# Substitutions in a nanobody designed against ribosomal protein eS17

The target is small ribosomal subunit protein eS17 from a Nitrososphaerota archaeon.

Target sequence: MILNRVKKHSTELLNKYPDKFNVDFQQNKKIIDEIAKVRSKELRNQIAGYIASYINKQTKEQNKKIEEDIDQT

Starting nanobody, numbered sequentially along the chain: DVQLVESGGGSVQAGGSLRLSCAASGRISSYNFMAWFRQAPGKEREFVVAINMVDGTTSYADSVKGRFTISVDNAKDTVYLQMNSLKPEDTAVYYCAAVKLIGLGMRLKYYWGLGTQVTVSS

The predicted pose of the binder on its target:
Amino acid sequence: MILNRVKKHSTELLNKYPDKFNVDFQQNKKIIDEIAKVRSKELRNQIAGYIASYINKQTKEQNKKIEEDIDQT
Amino acid sequence: DVQLVESGGGSVQAGGSLRLSCAASGRISSYNFMAWFRQAPGKEREFVVAINMVDGTTSYADSVKGRFTISVDNAKDTVYLQMNSLKPEDTAVYYCAAVKLIGLGMRLKYYWGLGTQVTVSS
Repeated sequence: MILNRVKKHSTELLNKYPDKFNVDFQQNKKIIDEIAKVRSKELRNQIAGYIASYINKQTKEQNKKIEEDIDQT
Repeated sequence: DVQLVESGGGSVQAGGSLRLSCAASGRISSYNFMAWFRQAPGKEREFVVAINMVDGTTSYADSVKGRFTISVDNAKDTVYLQMNSLKPEDTAVYYCAAVKLIGLGMRLKYYWGLGTQVTVSS
């Protein structure tokens, strides 16, 4: 079960910084360190993991959409 | 924002082969998809192939399936398009694209290369 605190912070970061995060957990850790003041490394890692997992799941669901969304230039 | 520079284009006779390269200024593994598109004169830009950077799944347009192959070299941040059995209808400017999911809605955002010309003569 994902902690409500981790989900809340992750949702806030994705909403505030929609294009900063990516599929790579290690990069997301560094991004969080640059844009937010998270009190513990464990919480930072949990947020980075949640964001990466969310993006990875969504990427799998979008496999066919990329063929259809050519006009989004 | 990543910058993409394609190379390897040129002129070739029908039945020939070309290998396109797309060099990225950043980590291609941080994007959700890498893709190739093409645009012939007077036509809309069309999908050629994409690779899902998360699980390696590839999708090819029917017109190129079996003839074109996408591959990636994460260490060099480079994407390749091997084009075999080329036909005159493959003549186009080929564009590399990096594709990122953004925001809670997970919209696709495209980052385009400059393009490289491929000309196939009969």

All structures and binding outcomes described here come from computation, and none has been measured.

## Variant 1: Y110A

Predicted binding is unchanged by Y110A. In the starting design, CDR3 residue Y110 rests against target I66 and hydrogen-bonds to the backbone of target D69. Alanine gives up both interactions but meets target I70, as does nanobody V99. The new nonpolar contacts may offset the loss, and the starting design remains the current lead.

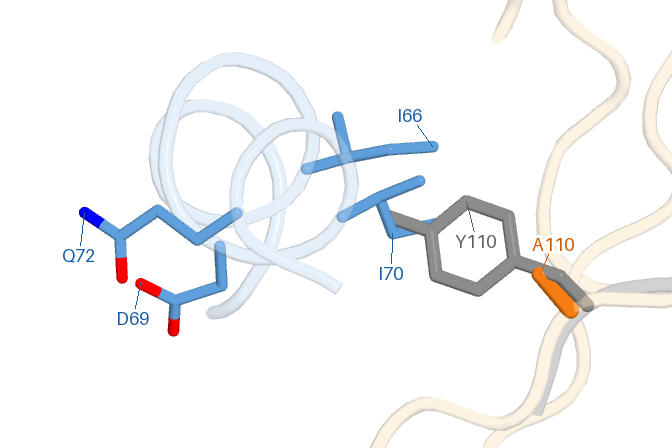
Y110A near target I66, D69 and I70, with the old side chain in gray, the new one in orange and target residues in blue. In every panel, a dashed line is a polar contact in that particular model; the text follows the consensus of the predictions, so the two can differ.

## Variant 2: Y31F

Y31F leaves predicted affinity about the same. The CDR1 tyrosine only grazes target V23, and phenylalanine makes no persistent contact. The missing hydroxyl seems to contribute little, and the substitution is not kept.

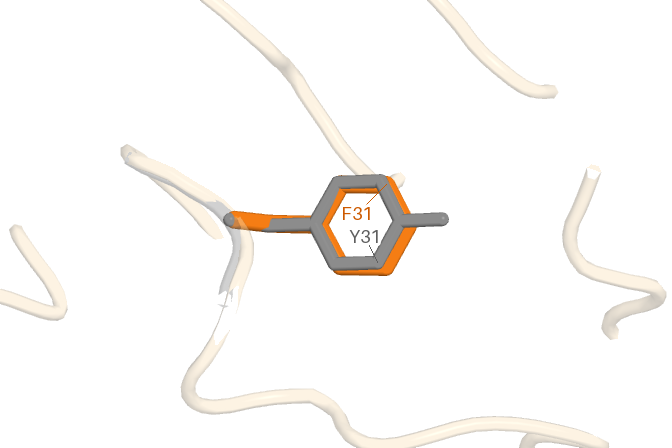
Y31F, with no target residue close enough to be drawn.

## Variant 3: T57G

With T57G, predicted binding is again unchanged. This CDR2 threonine has only a marginal contact with target N63, which disappears with the side chain. The position appears peripheral, and the current lead stands.

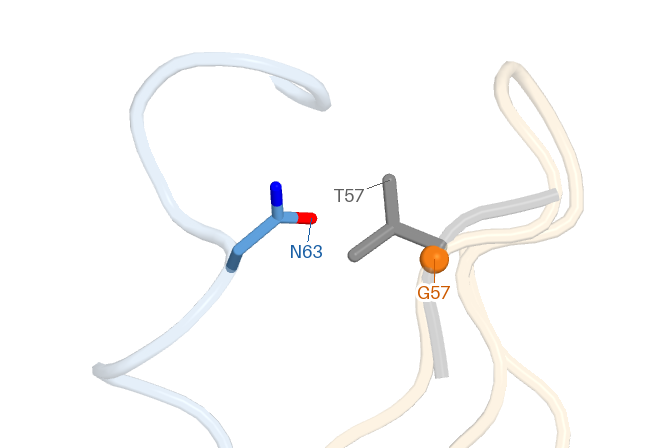
T57G beside target N63.

## Variant 4: Y110V

Y110V has no appreciable effect on predicted affinity. Like alanine, valine trades the tyrosine's contacts with target I66 and D69 for one with target I70. Its branched hydrocarbon suits an isoleucine neighbor but brings no evident advantage, so tyrosine stays.

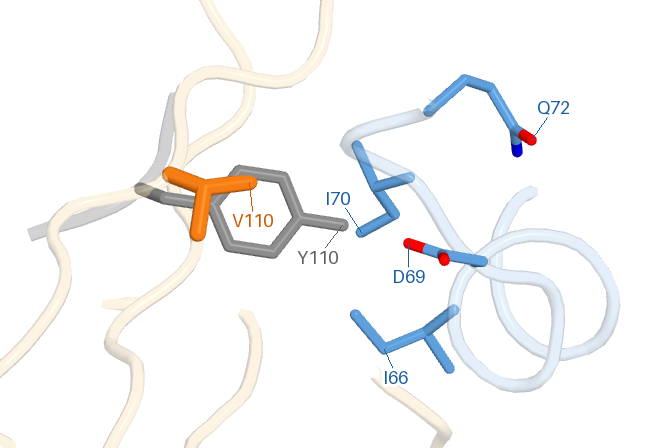
Y110V among target I66, D69 and I70.

## Variant 5: L108H

Predicted binding holds steady with L108H, which is not adopted. The CDR3 leucine lies against target K65 and I66. Histidine keeps I66, loses K65 and hydrogen-bonds to target Q62. Nanobody T57, I102 and L104 gain contacts while nanobody M106 loses target I55, and these exchanges may roughly cancel.

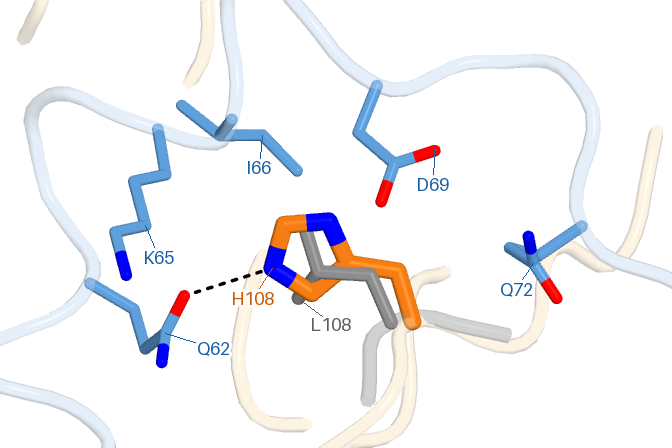
L108H near target Q62, K65 and I66.

## Variant 6: L108F

L108F also leaves predicted binding unchanged. The larger ring retains target K65 and I66 and extends to Q62 and D69. Small gains elsewhere are accompanied by nanobody L104 losing target N15 and nanobody M106 losing target I55. Covering more of this largely polar patch is apparently not enough, and leucine stays.

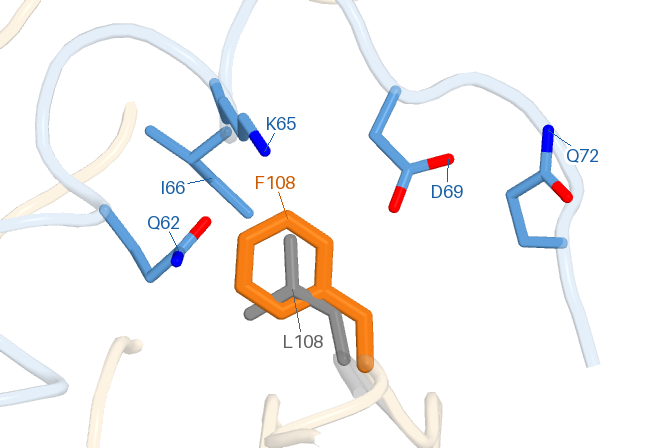
L108F alongside target Q62, K65, I66 and D69.

## Variant 7: L108I

Predicted affinity is about the same with L108I. Isoleucine touches target K65 and I66 just as leucine does, as might be expected of an isomer. Nanobody I102 and L104 gain contacts, while nanobody K100 and Y110 lose their links to target F21 and I66, respectively. The current lead is retained.

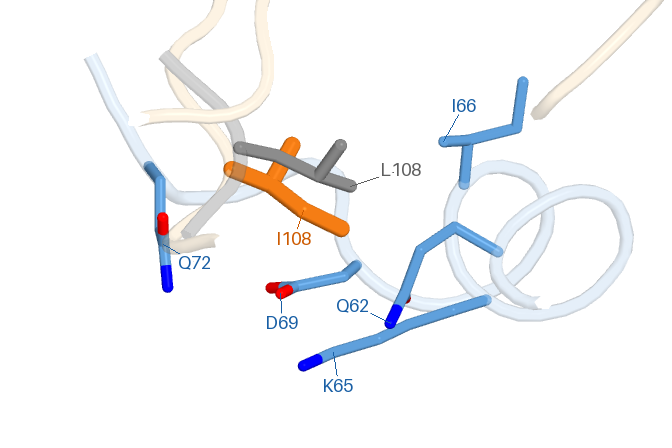
L108I next to target K65 and I66.

## Variant 8: F33L

F33L is predicted to diminish binding and is discarded. The CDR1 phenylalanine spreads across target T59, Q62, N63 and I66, along one face of a helix. With leucine, the complex cannot be modelled reliably, so its new contacts are unknown. A plausible explanation is that the smaller side chain cannot cover the surface that the flat ring does.

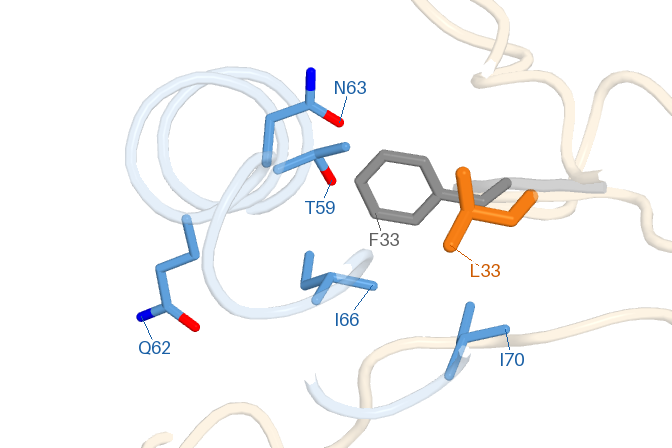
F33L facing target T59, Q62, N63 and I66.

## Variant 9: K100P

Predicted binding is reduced by K100P. In the current lead, this CDR3 lysine hydrogen-bonds to the backbone of target loop residues D19 and F21. Proline has no hydrogen-bond donor and also restricts the backbone. Either property could matter, but the variant yields no dependable binding arrangement to examine, and lysine stays.

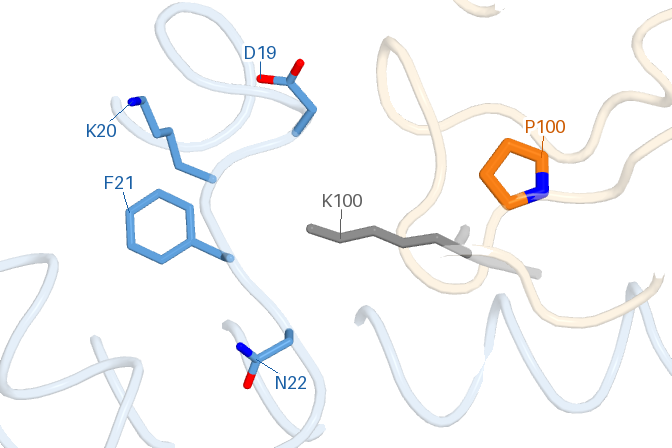
K100P by the target loop spanning D19 to N22.

## Variant 10: N52Y

Predicted affinity decreases with N52Y, which is set aside. The CDR2 asparagine hydrogen-bonds to target N63, pairing one compact amide with another. Tyrosine is probably too bulky to preserve that geometry, although the modelled complex is too uncertain to show it.

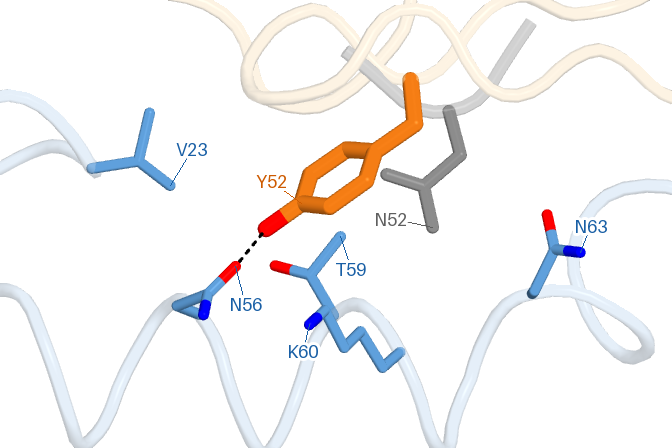
N52Y near target T59, K60 and N63.

## Variant 11: Y110F

Y110F produces no clear change in predicted binding. Phenylalanine keeps the contact with target I66 and adds I70, but loses the hydrogen bond to the backbone of target D69. As with alanine and valine, that bond appears dispensable. The starting design is still the current lead.

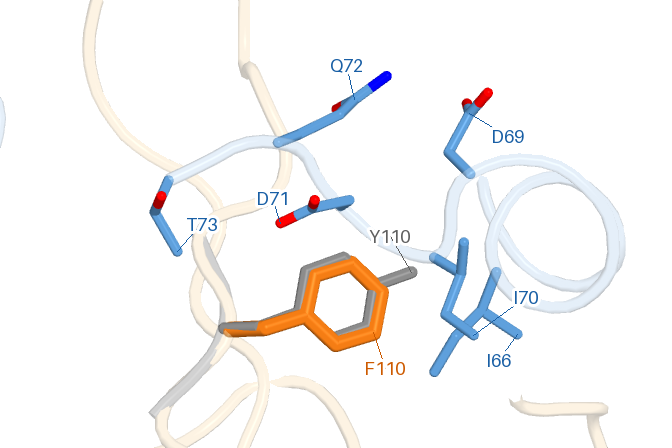
Y110F near target I66, D69 and I70.

## Variant 12: N32A

Predicted binding is greatly improved by N32A, and this variant becomes the current lead. The CDR1 asparagine both touches and hydrogen-bonds to target T59, whereas alanine keeps only the close contact. Nanobody L101 gains target I55, and nanobody K100 loses its bond to the backbone of target F21.

These small shifts do not fully explain so large a gain. A methyl group may fit more comfortably against the helix, and it avoids the cost of stripping water from an amide. A hydrogen bond at an interface is not necessarily a net benefit.

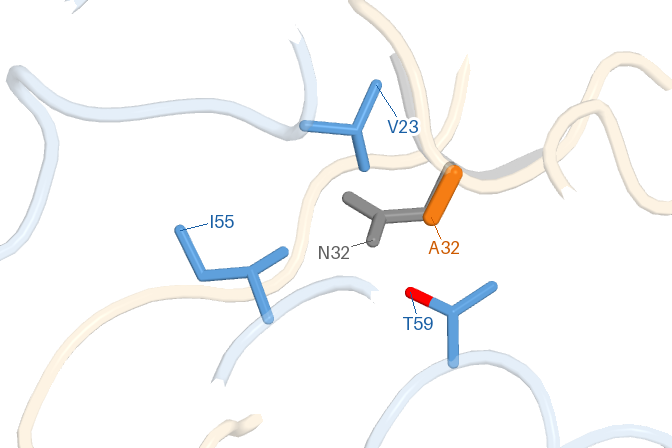
N32A among target V23, I55 and T59.

## Variant 13: T57S

Against the new lead, T57S leaves predicted binding unchanged. Serine brushes target N63 as lightly as threonine does, and nanobody Y110 picks up target I70. This agrees with the earlier tolerance of glycine, and threonine is retained.

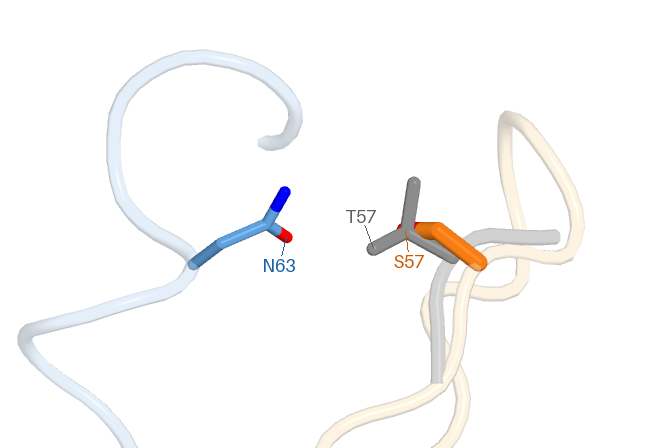
T57S beside target N63.

## Variant 14: L108R

L108R is predicted to boost binding and joins N32A in the current lead. Arginine keeps leucine's contact with target K65, gives up I66 and hydrogen-bonds to target Q62. Nanobody D55 gains a hydrogen bond to target N63, and nanobody L101 shifts from target I55 to Q62.

Arginine's long hydrocarbon stem and polar tip may suit this mixed surface. Histidine also bonded to Q62 without a predicted gain, though before N32A was present, so that bond alone may not be the explanation.

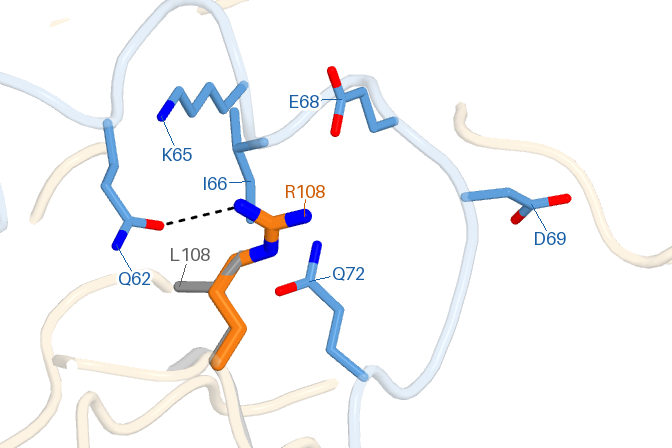
L108R near target Q62, K65 and I66.

## Variant 15: K100I

Predicted affinity decreases with K100I, which is not carried forward. Lysine hydrogen-bonds to the backbone of target D19, while isoleucine makes only glancing contact with that residue. Together with the proline result, this suggests that the target loop favors a long side chain able to donate a hydrogen bond.

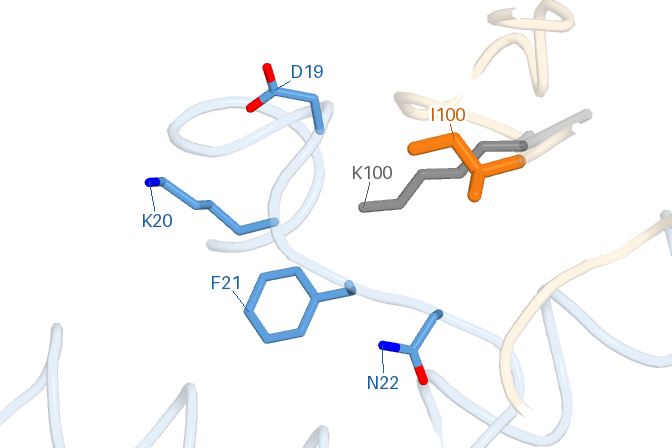
K100I by target D19, K20 and F21.

## Variant 16: N52Y

Introduced into the current lead, N52Y sharply reduces predicted binding. Here the asparagine sits against target N63 and hydrogen-bonds both to it and to the backbone of target T59. Tyrosine again gives no trustworthy model of the complex. Its poor showing in both backgrounds suggests a confined polar site, and asparagine stays.

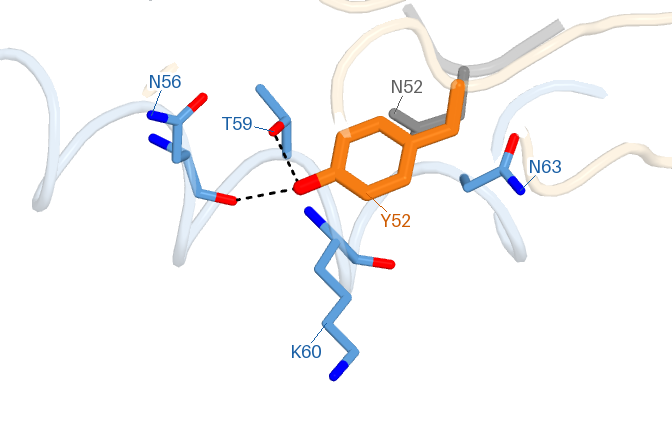
N52Y facing target N56, T59, K60 and N63.

## Variant 17: R108G

R108G is predicted to diminish binding. Arginine's hydrogen bond to target Q62 and contact with target K65 vanish, and glycine forms no lasting contact in their place. The position seems to need a side chain that reaches the helix, and glycine may also loosen CDR3. Arginine is kept.

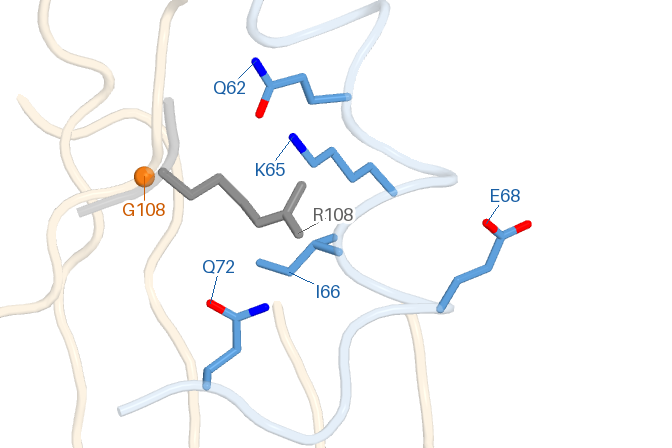
R108G near target Q62 and K65.

## Variant 18: Y110A

Predicted affinity increases greatly when Y110A is made in the current lead, and the substitution is adopted. The tyrosine now lies against target I70 and D71. Alanine preserves both contacts and adds a hydrogen bond from its own backbone to D71. Nanobody V99 gains target I70, nanobody R107 reaches target Q72, and nanobody R108 bonds to the backbone of target D69. In CDR2, N52 loses its bond to target T59, while D55 and T57 lose their links to target N63.

Removing the ring may let the target's C-terminal tail settle closer along CDR3. The same substitution was neutral in the starting design, so its benefit appears to depend on N32A, L108R or both.

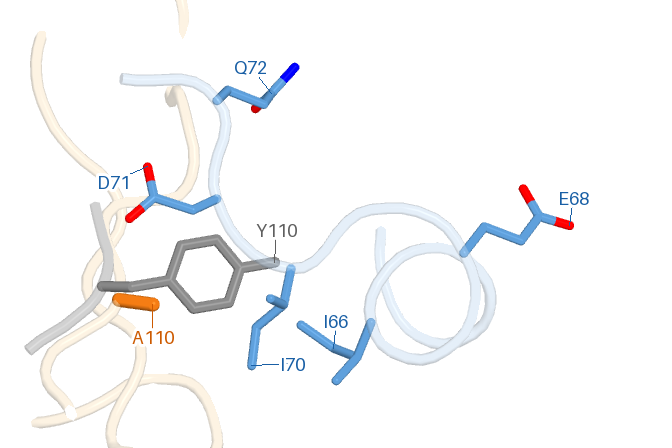
Y110A beside target I70, D71 and Q72.

## The final design

The best design overall is N32A + L108R + Y110A. Its predicted binding is greatly improved over the start, and its interface is modelled with confidence.

Final sequence: DVQLVESGGGSVQAGGSLRLSCAASGRISSYAFMAWFRQAPGKEREFVVAINMVDGTTSYADSVKGRFTISVDNAKDTVYLQMNSLKPEDTAVYYCAAVKLIGLGMRRKAYWGLGTQVTVSS

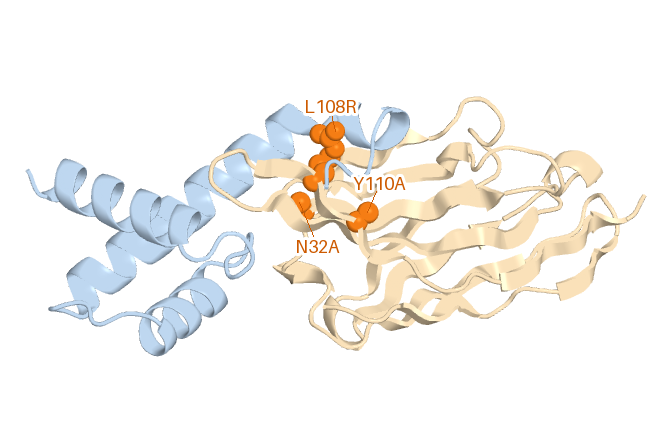
The final complex, with the target in pale blue, the nanobody in pale orange and the substituted side chains as orange spheres.

## What the predictions favor for this target

Along the target helix bearing T59, Q62, N63 and I66, the predictions favor a small alanine at nanobody position 32, an aromatic ring at 33 and a compact, hydrogen-bonding asparagine at 52. At the target loop around D19, they favor lysine at nanobody position 100. Nanobody L101, L104 and M106 add nonpolar contact with the target's helices, although these positions were not varied.

Toward the target's tail, the preferred nanobody combination is arginine at 108 with alanine at 110, in a design already carrying A32. In the final model, R108 hydrogen-bonds to target Q62, forms a salt bridge with D69 and pairs its backbone with that of Q72. Nanobody F37, V99, A110 and W112 gather around the hydrophobic target residue I70.

The nanobody substitutions to avoid, according to the predictions, are leucine at 33, tyrosine at 52, proline or isoleucine at 100, and glycine at 108. The changes tried at positions 31 and 57 make little difference. Position 110 shows that a neutral substitution can be worth revisiting once other parts of the interface have changed.